Side-chain changes in a nanobody designed against a TrkA C-terminal domain-containing protein

The starting design was a nanobody (VHH) modelled against a TrkA C-terminal domain-containing protein from Duncaniella, possibly a single domain of it. All structures and binding effects described here were computed, not measured.

Target sequence: LNKNLLASSRIFQMLLDSDTSTSKCLALADAEVAEIVAREGSKITRGPVKDLKLSRDMTIAGLIRDGKGYLVSGNTVIEPGDSVVVFTLNGVIHKVEKLFK

Starting nanobody: EVQLVESGGGLVQPGGSLRLSCTTSTSDIERYSVGWYRQAPGKQRELVASIDTEDLTYYADSMKGRFTISRDNARNTVFLEMNNLTTEDTAVYYCNADLGGVHLFGPEYWGQGTQVTVSS

In silico complex, binder last:
């Protein structure tokens, strides 16, 4: 897996414009970034993000749906076809990708 | 510190309607993704509906067509309109406010809940 720049500058810009997100964006500077499409039936689509019990080595920053970027919160439900921007640490991107299949 | 206050619960007959309100202690509800959750006795808390800062909405499958979530930033309030209620909708309803983005483990706020009871 290669490091990826954020696949959508829109989501990154929204994170930078948030008053409360700036310091946490800086903490993610060492993360691997990927844009991954959510598949029908995948674990990532099964409920609100806060209930998915995701690894602490990953976070979901945003999604792209119908050409528009949205920030992701714990209340967000990811739907099949969403293009999801994830940050991962400690080389776990391949494990994270399995959540989207 | 943000505090959320739910209101609008109560006792209603099957087939009836209720409108729940969630109001923040600050005048900035527009900065938050808001979710309505419910928990019936002995069951896990479940998401009913949510609305993000761009007004993207989600509804759990069993609520589609019956429930409507909406945001009124001028009133600093998020509403849940519930129609055609059945006894299976009896639960405590909670609102949750979350800033989103890289804040999956950051601050979120829960209200104390409002009871909805559907019985004849």
């Amino acid at each position: 897996l290669n490091k990826n720049l954020l696949a959508s500058s829109r989501i990154f810009q929204m994170l930078l414009d948030s008053d409360t997100s700036t310091s946490k964006c800086l903490a993610l500077a060492d993360a691997e970034v990927a844009e991954i499409v959510a598949r029908e039936g995948s674990k990532i689509t099964r409920g609100p993000v806060k209930d998915l019990k995701l690894s602490r080595d990953m976070t979901i920053a945003g999604l792209i749906r119908d050409g528009k970027g949205y920030l992701v919160s714990g209340n967000t439900v990811i739907e099949p076809g969403d293009s999801v921007v994830v940050f991962t640490l400690n080389g776990v991107i391949h494990k994270v990708e399995k959540l989207f299949k | 510190e943000v505090q959320l206050v739910e209101s609008g619960g109560g006792l209603v007959q099957p087939g009836g309607s209720l409108r729940l309100s969630c109001t923040t202690s600050t005048s900035d509800i527009e900065r938050y993704s808001v979710g309505w959750y419910r928990q019936a006795p002995g069951k896990q808390r479940e998401l009913v509906a949510s609305i993000d800062t761009e007004d993207l909405t989600y509804y759990a499958d069993s609520m589609k067509g019956r429930f409507t979530i909406s945001r009124d930033n001028a009133r600093n309030t998020v509403f849940l309109e519930m129609n055609n209620l059945t006894t299976e909708d009896t639960a405590v309803y909670y609102c949750n406010a979350d800033l989103g983005g890289v804040h999956l483990f950051g601050p979120e706020y829960w209200g104390q809940g409002t009871q909805v009871t559907v019985s004849s």

Numbering is sequential along each chain and follows no antibody scheme. The nanobody sat over the target loop from Val72 to Val77. Target Asn75 made hydrogen bonds with the binder's Ser33 in CDR1, Tyr37 in the framework, Ser50 in CDR2 and Asn96 in CDR3. From CDR2, Leu56 and Tyr58 rested on target Tyr70 and Val77. From CDR3, Val102 and Leu104 covered largely nonpolar surfaces, while Glu108 formed a salt bridge with target Lys50. Every substitution was in the binder, and each mutant was compared with the parent sequence, meaning the best design up to that point.

1. The G35I, S50A, Y58G mutant was predicted to have greatly reduced affinity. In the parent sequence, Ser50 had bonded to the backbone of target Asn75, Gly35 had grazed the same residue, and Tyr58 had covered target Val77. No reliable pose emerged. Lost contacts or crowding by the isoleucine could each have been responsible.

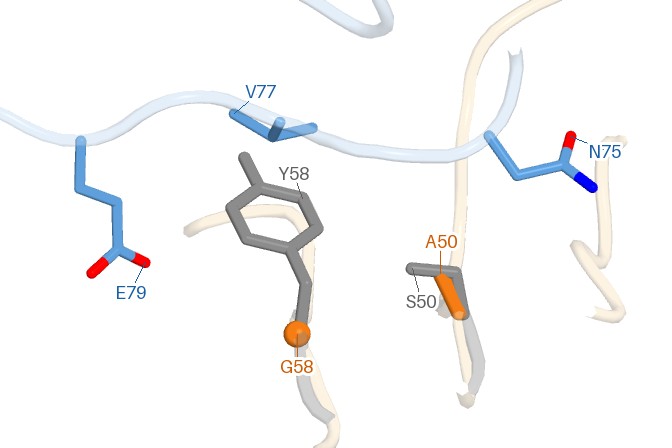
Y58G and S50A laid onto the parent pose near target Asn75, Val77 and Glu79, with old side chains gray, new ones orange and target residues blue. The close-ups each come from a single predicted structure, whose polar contacts are dashed; the description keeps to bonds found in a majority of the models.

2. Modelling suggested that Y58I alone loosened binding greatly. The binder's tyrosine had lain against target Val77, and with isoleucine the nanobody could not be placed with confidence. Hydrophobic character was apparently not enough: a short, branched side chain probably lacked the reach and flat face of the ring.

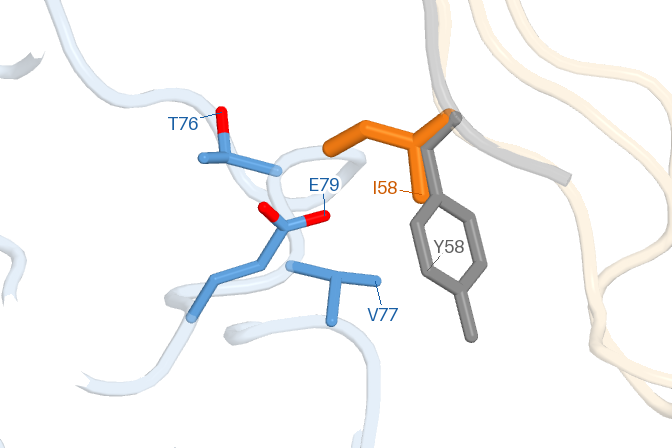
Y58I laid onto the parent pose beside target Thr76, Val77 and Glu79.

3. For Y58L, N96W and L99M, the computed verdict was strongly detrimental. The binder gave up its ring on target Val77 and the amide that had bonded to target Lys50 and Asn75, whereas its Leu99 had held no steady contact. The first two substitutions were thus the likelier causes, although no dependable pose was available to check.

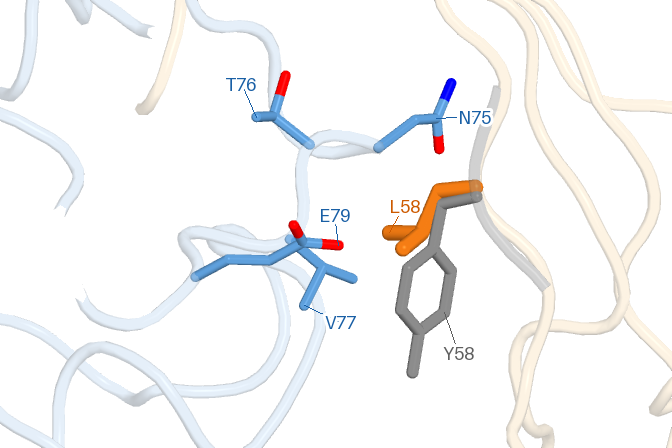
Y58L superimposed on the parent pose near target Asn75, Val77 and Glu79.

4. In the G100A, G101T, L104I mutant, predicted recognition was about equal to that of the parent sequence, which was kept. Binder Ala100 reached target Leu71, and binder Asn96 gained a backbone hydrogen bond to target Asn75. However, Thr101 lost the binder's backbone bond to target Val72, and Ile104 only brushed target Thr59. Gains and losses may have cancelled.

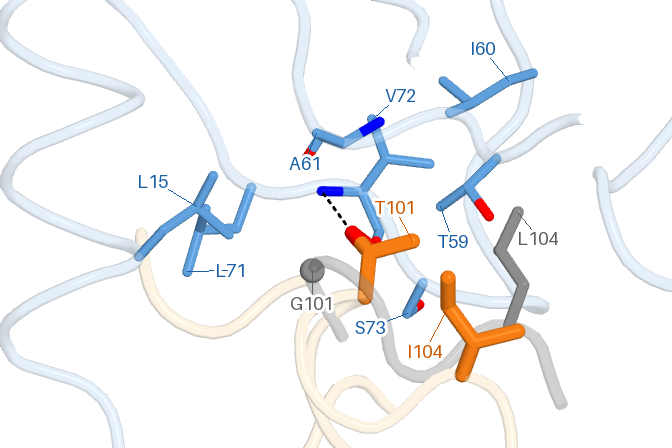
L104I and G101T with target Thr59, Ile60, Ala61 and Val72.

5. Together, G35A, S50G and L104D were a strongly affinity-reducing change in the model. No credible pose was found. Binder Leu104 had nestled among target Val49, Thr59, Ile60 and Ser73, where burying a carboxylate would probably be costly. The binder also gave up the Ser50 hydroxyl that had bonded to target Asn75, so the blame could not be assigned.

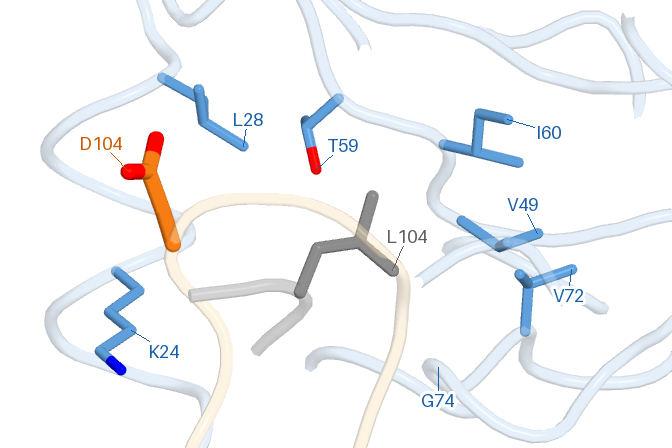
L104D laid onto the parent pose among target Val49, Thr59 and Ile60.

6. The calculations suggested that D98Q, G100A and H103S made binding much looser. Binder Asp98 had hydrogen-bonded to the backbone of target Gly74, and binder His103 to target Lys24. The mutant had no convincing pose. Because G100A had been tolerated in mutant 4, suspicion fell on the other two substitutions.

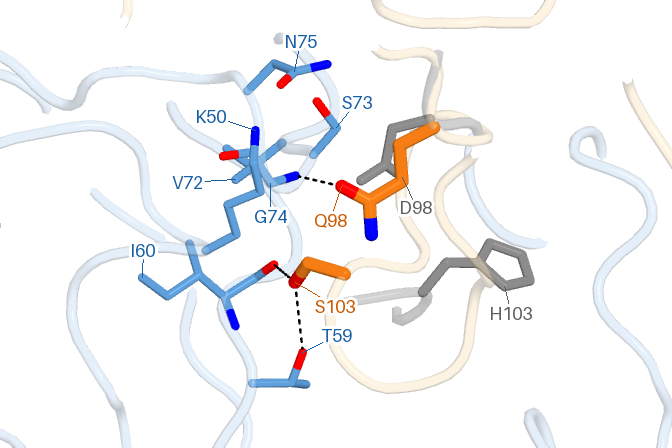
H103S and D98Q near target Ser73, Gly74 and Asn75.

7. The predicted effect of G100I was inconsequential, and the parent sequence stayed. The glycine had only skimmed target Val72 and Ser73. Isoleucine leaned on target Leu71, and binder Asn96 again gained a backbone bond to target Asn75. There was evidently room for bulk here, but extra contact brought no clear benefit.

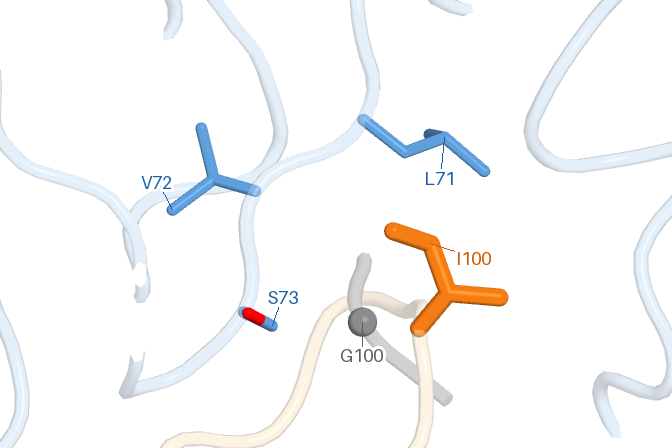
G100I beside target Leu71, Val72 and Ser73.

8. With D98T, G101K and V102L, modelled recognition was far poorer than in the parent sequence. The original residues had bonded to the backbone of target Gly74 and Val72 and pressed against target Leu15, Lys24 and Leu28. A long, charged lysine may have fitted badly where the two backbones met, but without a trustworthy pose the three effects could not be separated.

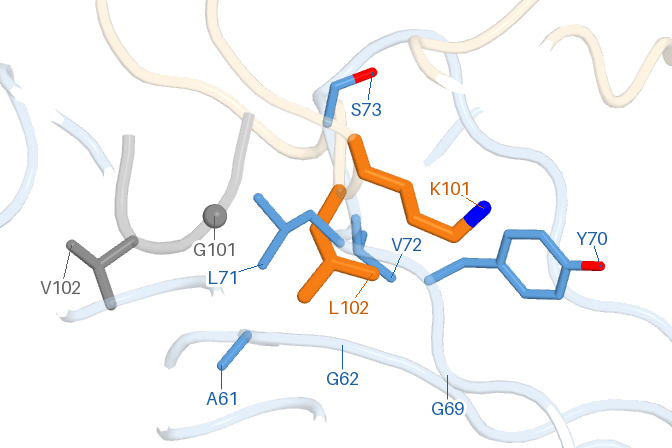
V102L and G101K overlaid on the parent pose near target Ala61, Leu71 and Val72.

9. The G35Y, G100R, H103I mutant was computed to lose a great deal of affinity. It settled into no clear pose. Tyrosine put a large ring where glycine had lain close to target Asn75, and isoleucine could not repeat the histidine's hydrogen bond to target Lys24. Crowding, the lost bond and the arginine's charge were all plausible causes.

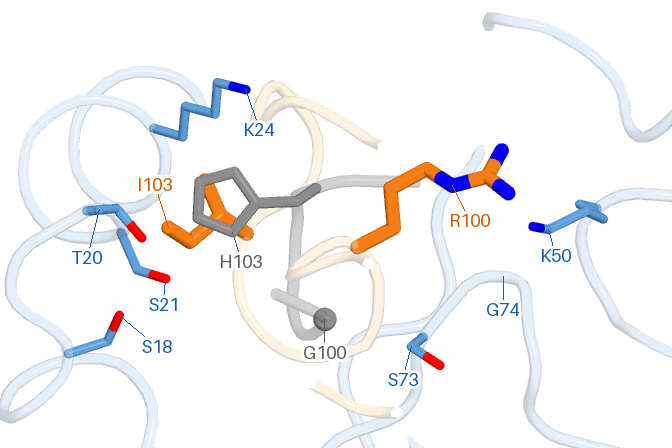
H103I and G100R laid onto the parent pose near target Thr20, Lys24 and Ser73.

10. The modelled complex suggested that S33G, D98E and V102G tightened binding, and this mutant became the parent sequence. Binder Gly33 lost the serine's bond to target Ser73 but kept its backbone bond to Asn75. The longer Glu98 still bonded to target Gly74 and now also lay against Ser73. Gly102 traded side-chain packing for a backbone bond with target Val72. Binder Ser50 and Asn96 closed in on target Asn75, although binder Leu104 left target Val49. The glycines may have allowed a closer fit around the target loop.

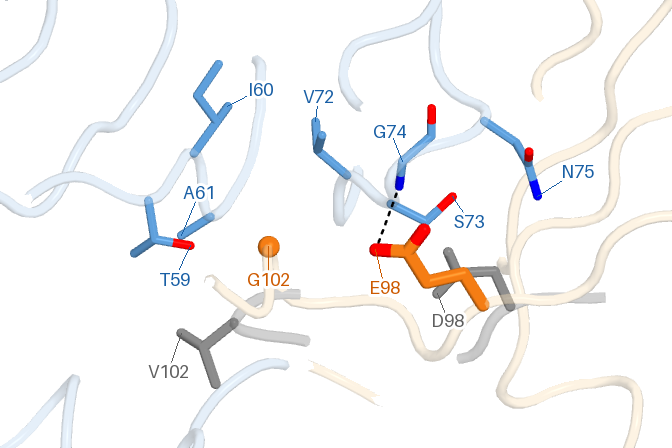
V102G and D98E with target Val72, Ser73, Gly74 and Asn75.

11. For H103Y, the predicted verdict was detrimental. In the new parent sequence, His103 had scarcely reached target Thr59. Tyrosine made fuller contact there, but packing was lost between binder Asn96 and target Asn75, and between binder Trp110 and target Lys50. The larger ring seemed to gain locally at the expense of the wider fit.

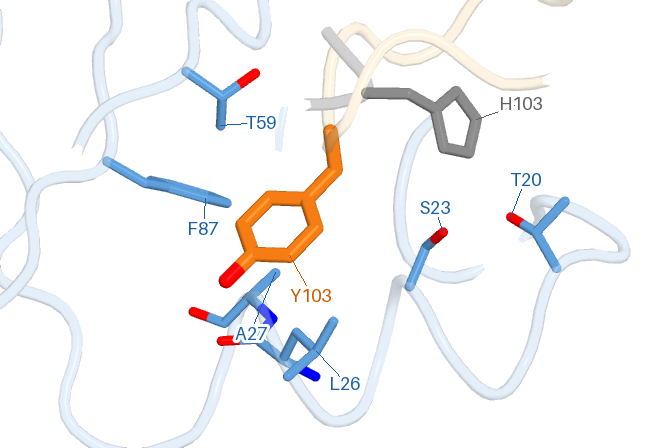
H103Y near target Thr20, Leu26, Thr59 and Phe87.

12. In the R31N mutant, predicted recognition was poorer than in the parent sequence. Arg31 in CDR1 had rested against target Asp19, whereas asparagine found no lasting partner. A long, positive side chain probably suited this acidic loop residue better than a short, neutral one.

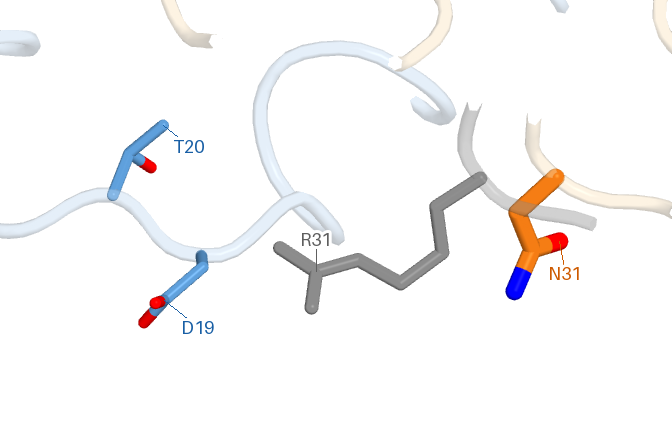
R31N beside target Asp19 and Thr20.

13. G101D was an affinity-reducing substitution in the model. The backbone bond to target Val72 disappeared, the pose shifted, and binder Asn96 and Glu98 lost their packing on target Asn75 and Ser73. Threonine had also lost that bond in mutant 4, alongside other changes, at no net cost, so the aspartate's charge may have been the added difficulty.

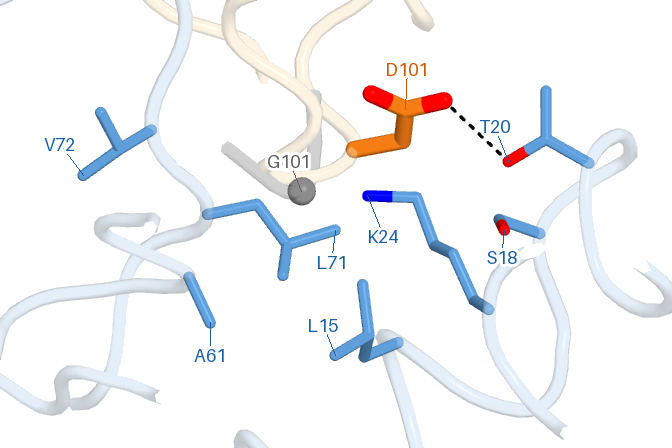
G101D near target Ala61, Leu71 and Val72.

14. Modelling indicated that G33E, N96S and L104I loosened binding severely. No reliable pose remained. Binder Gly33 and Asn96 had both held target Asn75, and binder Leu104 had touched target Thr59. Enlarging one partner of Asn75 while shortening another plausibly spoiled its site, though neither change was tested alone.

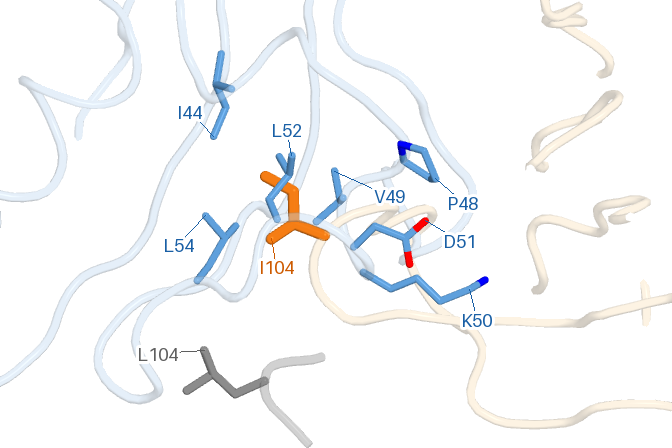
L104I superimposed on the parent pose near target Pro48, Val49 and Lys50.

15. The computed verdict on G33A was detrimental. Alanine kept the backbone bond to target Asn75, but binder Asn96 lost its backbone bond and packing there, while binder Tyr37 gained packing. Binder Gly101 switched its backbone bond from target Val72 to Ser73. Even a methyl group appeared to disturb the seating of the target loop, which supported a role for Gly33 in mutant 10.

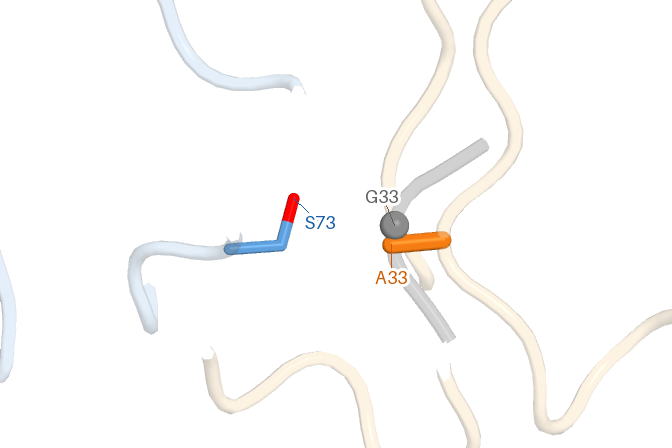
G33A beside target Ser73.

16. In the D52S mutant, predicted recognition improved, and the substitution was carried into the parent sequence. Both aspartate and serine at this CDR2 position only grazed target Tyr70 and Leu71. The gain appeared at binder Glu54, which now lay against target Leu71 and hydrogen-bonded to its backbone. Removing a nearby negative charge may have freed the glutamate to settle there.

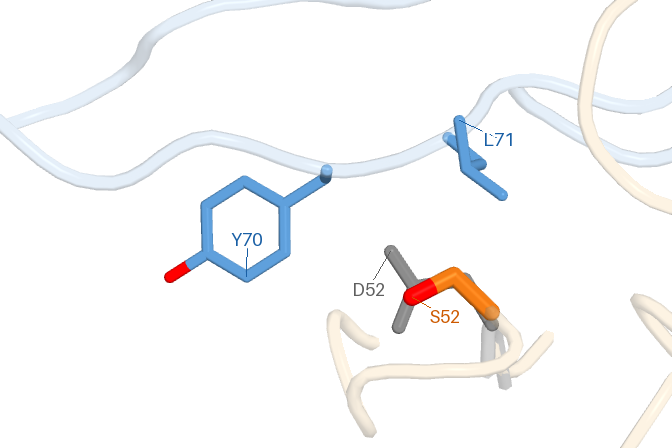
D52S beside target Tyr70 and Leu71.

17. Combined, N96F, L99F and L104G were predicted to reduce affinity sharply. Binder Phe96 touched target Asn75 without hydrogen bonding, Phe99 lost the leucine's contact with target Thr20, and Gly104 gave up packing on target Arg56, Met58 and Thr59. The pose moved, and binder Gly33 and Ser50 also lost their bonds to target Asn75. New contacts, including a salt bridge from binder Lys64 to target Glu79, did not compensate.

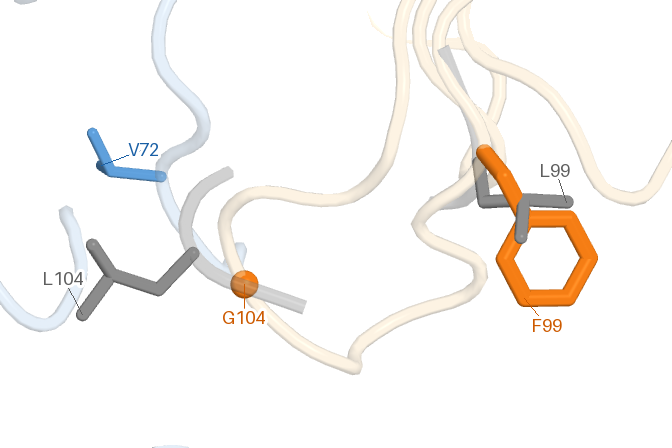
L104G and L99F near target Val72, with the old binder laid onto the new pose.

The best design was mutant 16, which carried S33G, D52S, D98E and V102G. It was predicted to bind far better than the starting design, with moderate confidence in the modelled interface.

Final nanobody: EVQLVESGGGLVQPGGSLRLSCTTSTSDIERYGVGWYRQAPGKQRELVASISTEDLTYYADSMKGRFTISRDNARNTVFLEMNNLTTEDTAVYYCNAELGGGHLFGPEYWGQGTQVTVSS

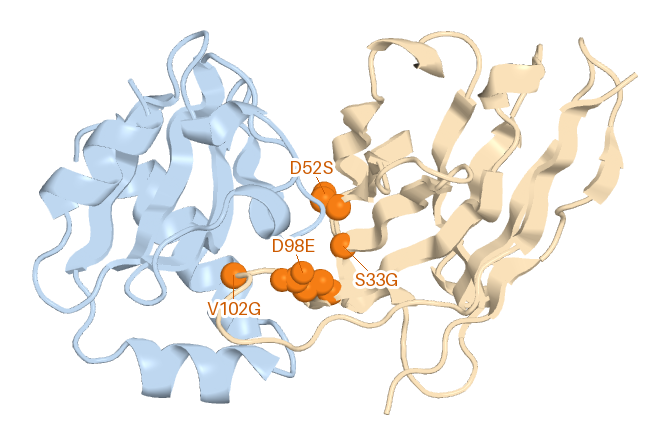
The whole final complex, with the target pale blue, the binder pale orange and side chains that differ from the start as orange spheres.

Overall, the predictions favored a close, polar fit around target Asn75, formed by binder Gly33, Tyr37, Ser50 and Asn96. Next to it, binder Glu98 bonded to the backbone of target Gly74, and Gly101 and Gly102 paired with the backbone of target Val72, although Glu98 and Gly102 were never tested singly. Around this center, the models favored an aromatic ring at binder position 58 over target Val77, arginine at position 31, and a small, neutral residue at position 52 beside Glu54. The binder's hydrophobic Leu56, Leu104 and Phe105 supplied further packing, and Glu108 kept its salt bridge with target Lys50.

In the binder, the predictions argued against adding a side chain at position 33, replacing the ring at 58 with a branched chain, or placing aspartate at 101 or tyrosine at 103. Every combination that replaced Ser50 or Asn96 also fared badly, while isoleucine at position 100 was merely tolerated. New peripheral contacts were not expected to pay when they loosened the hold on target Asn75.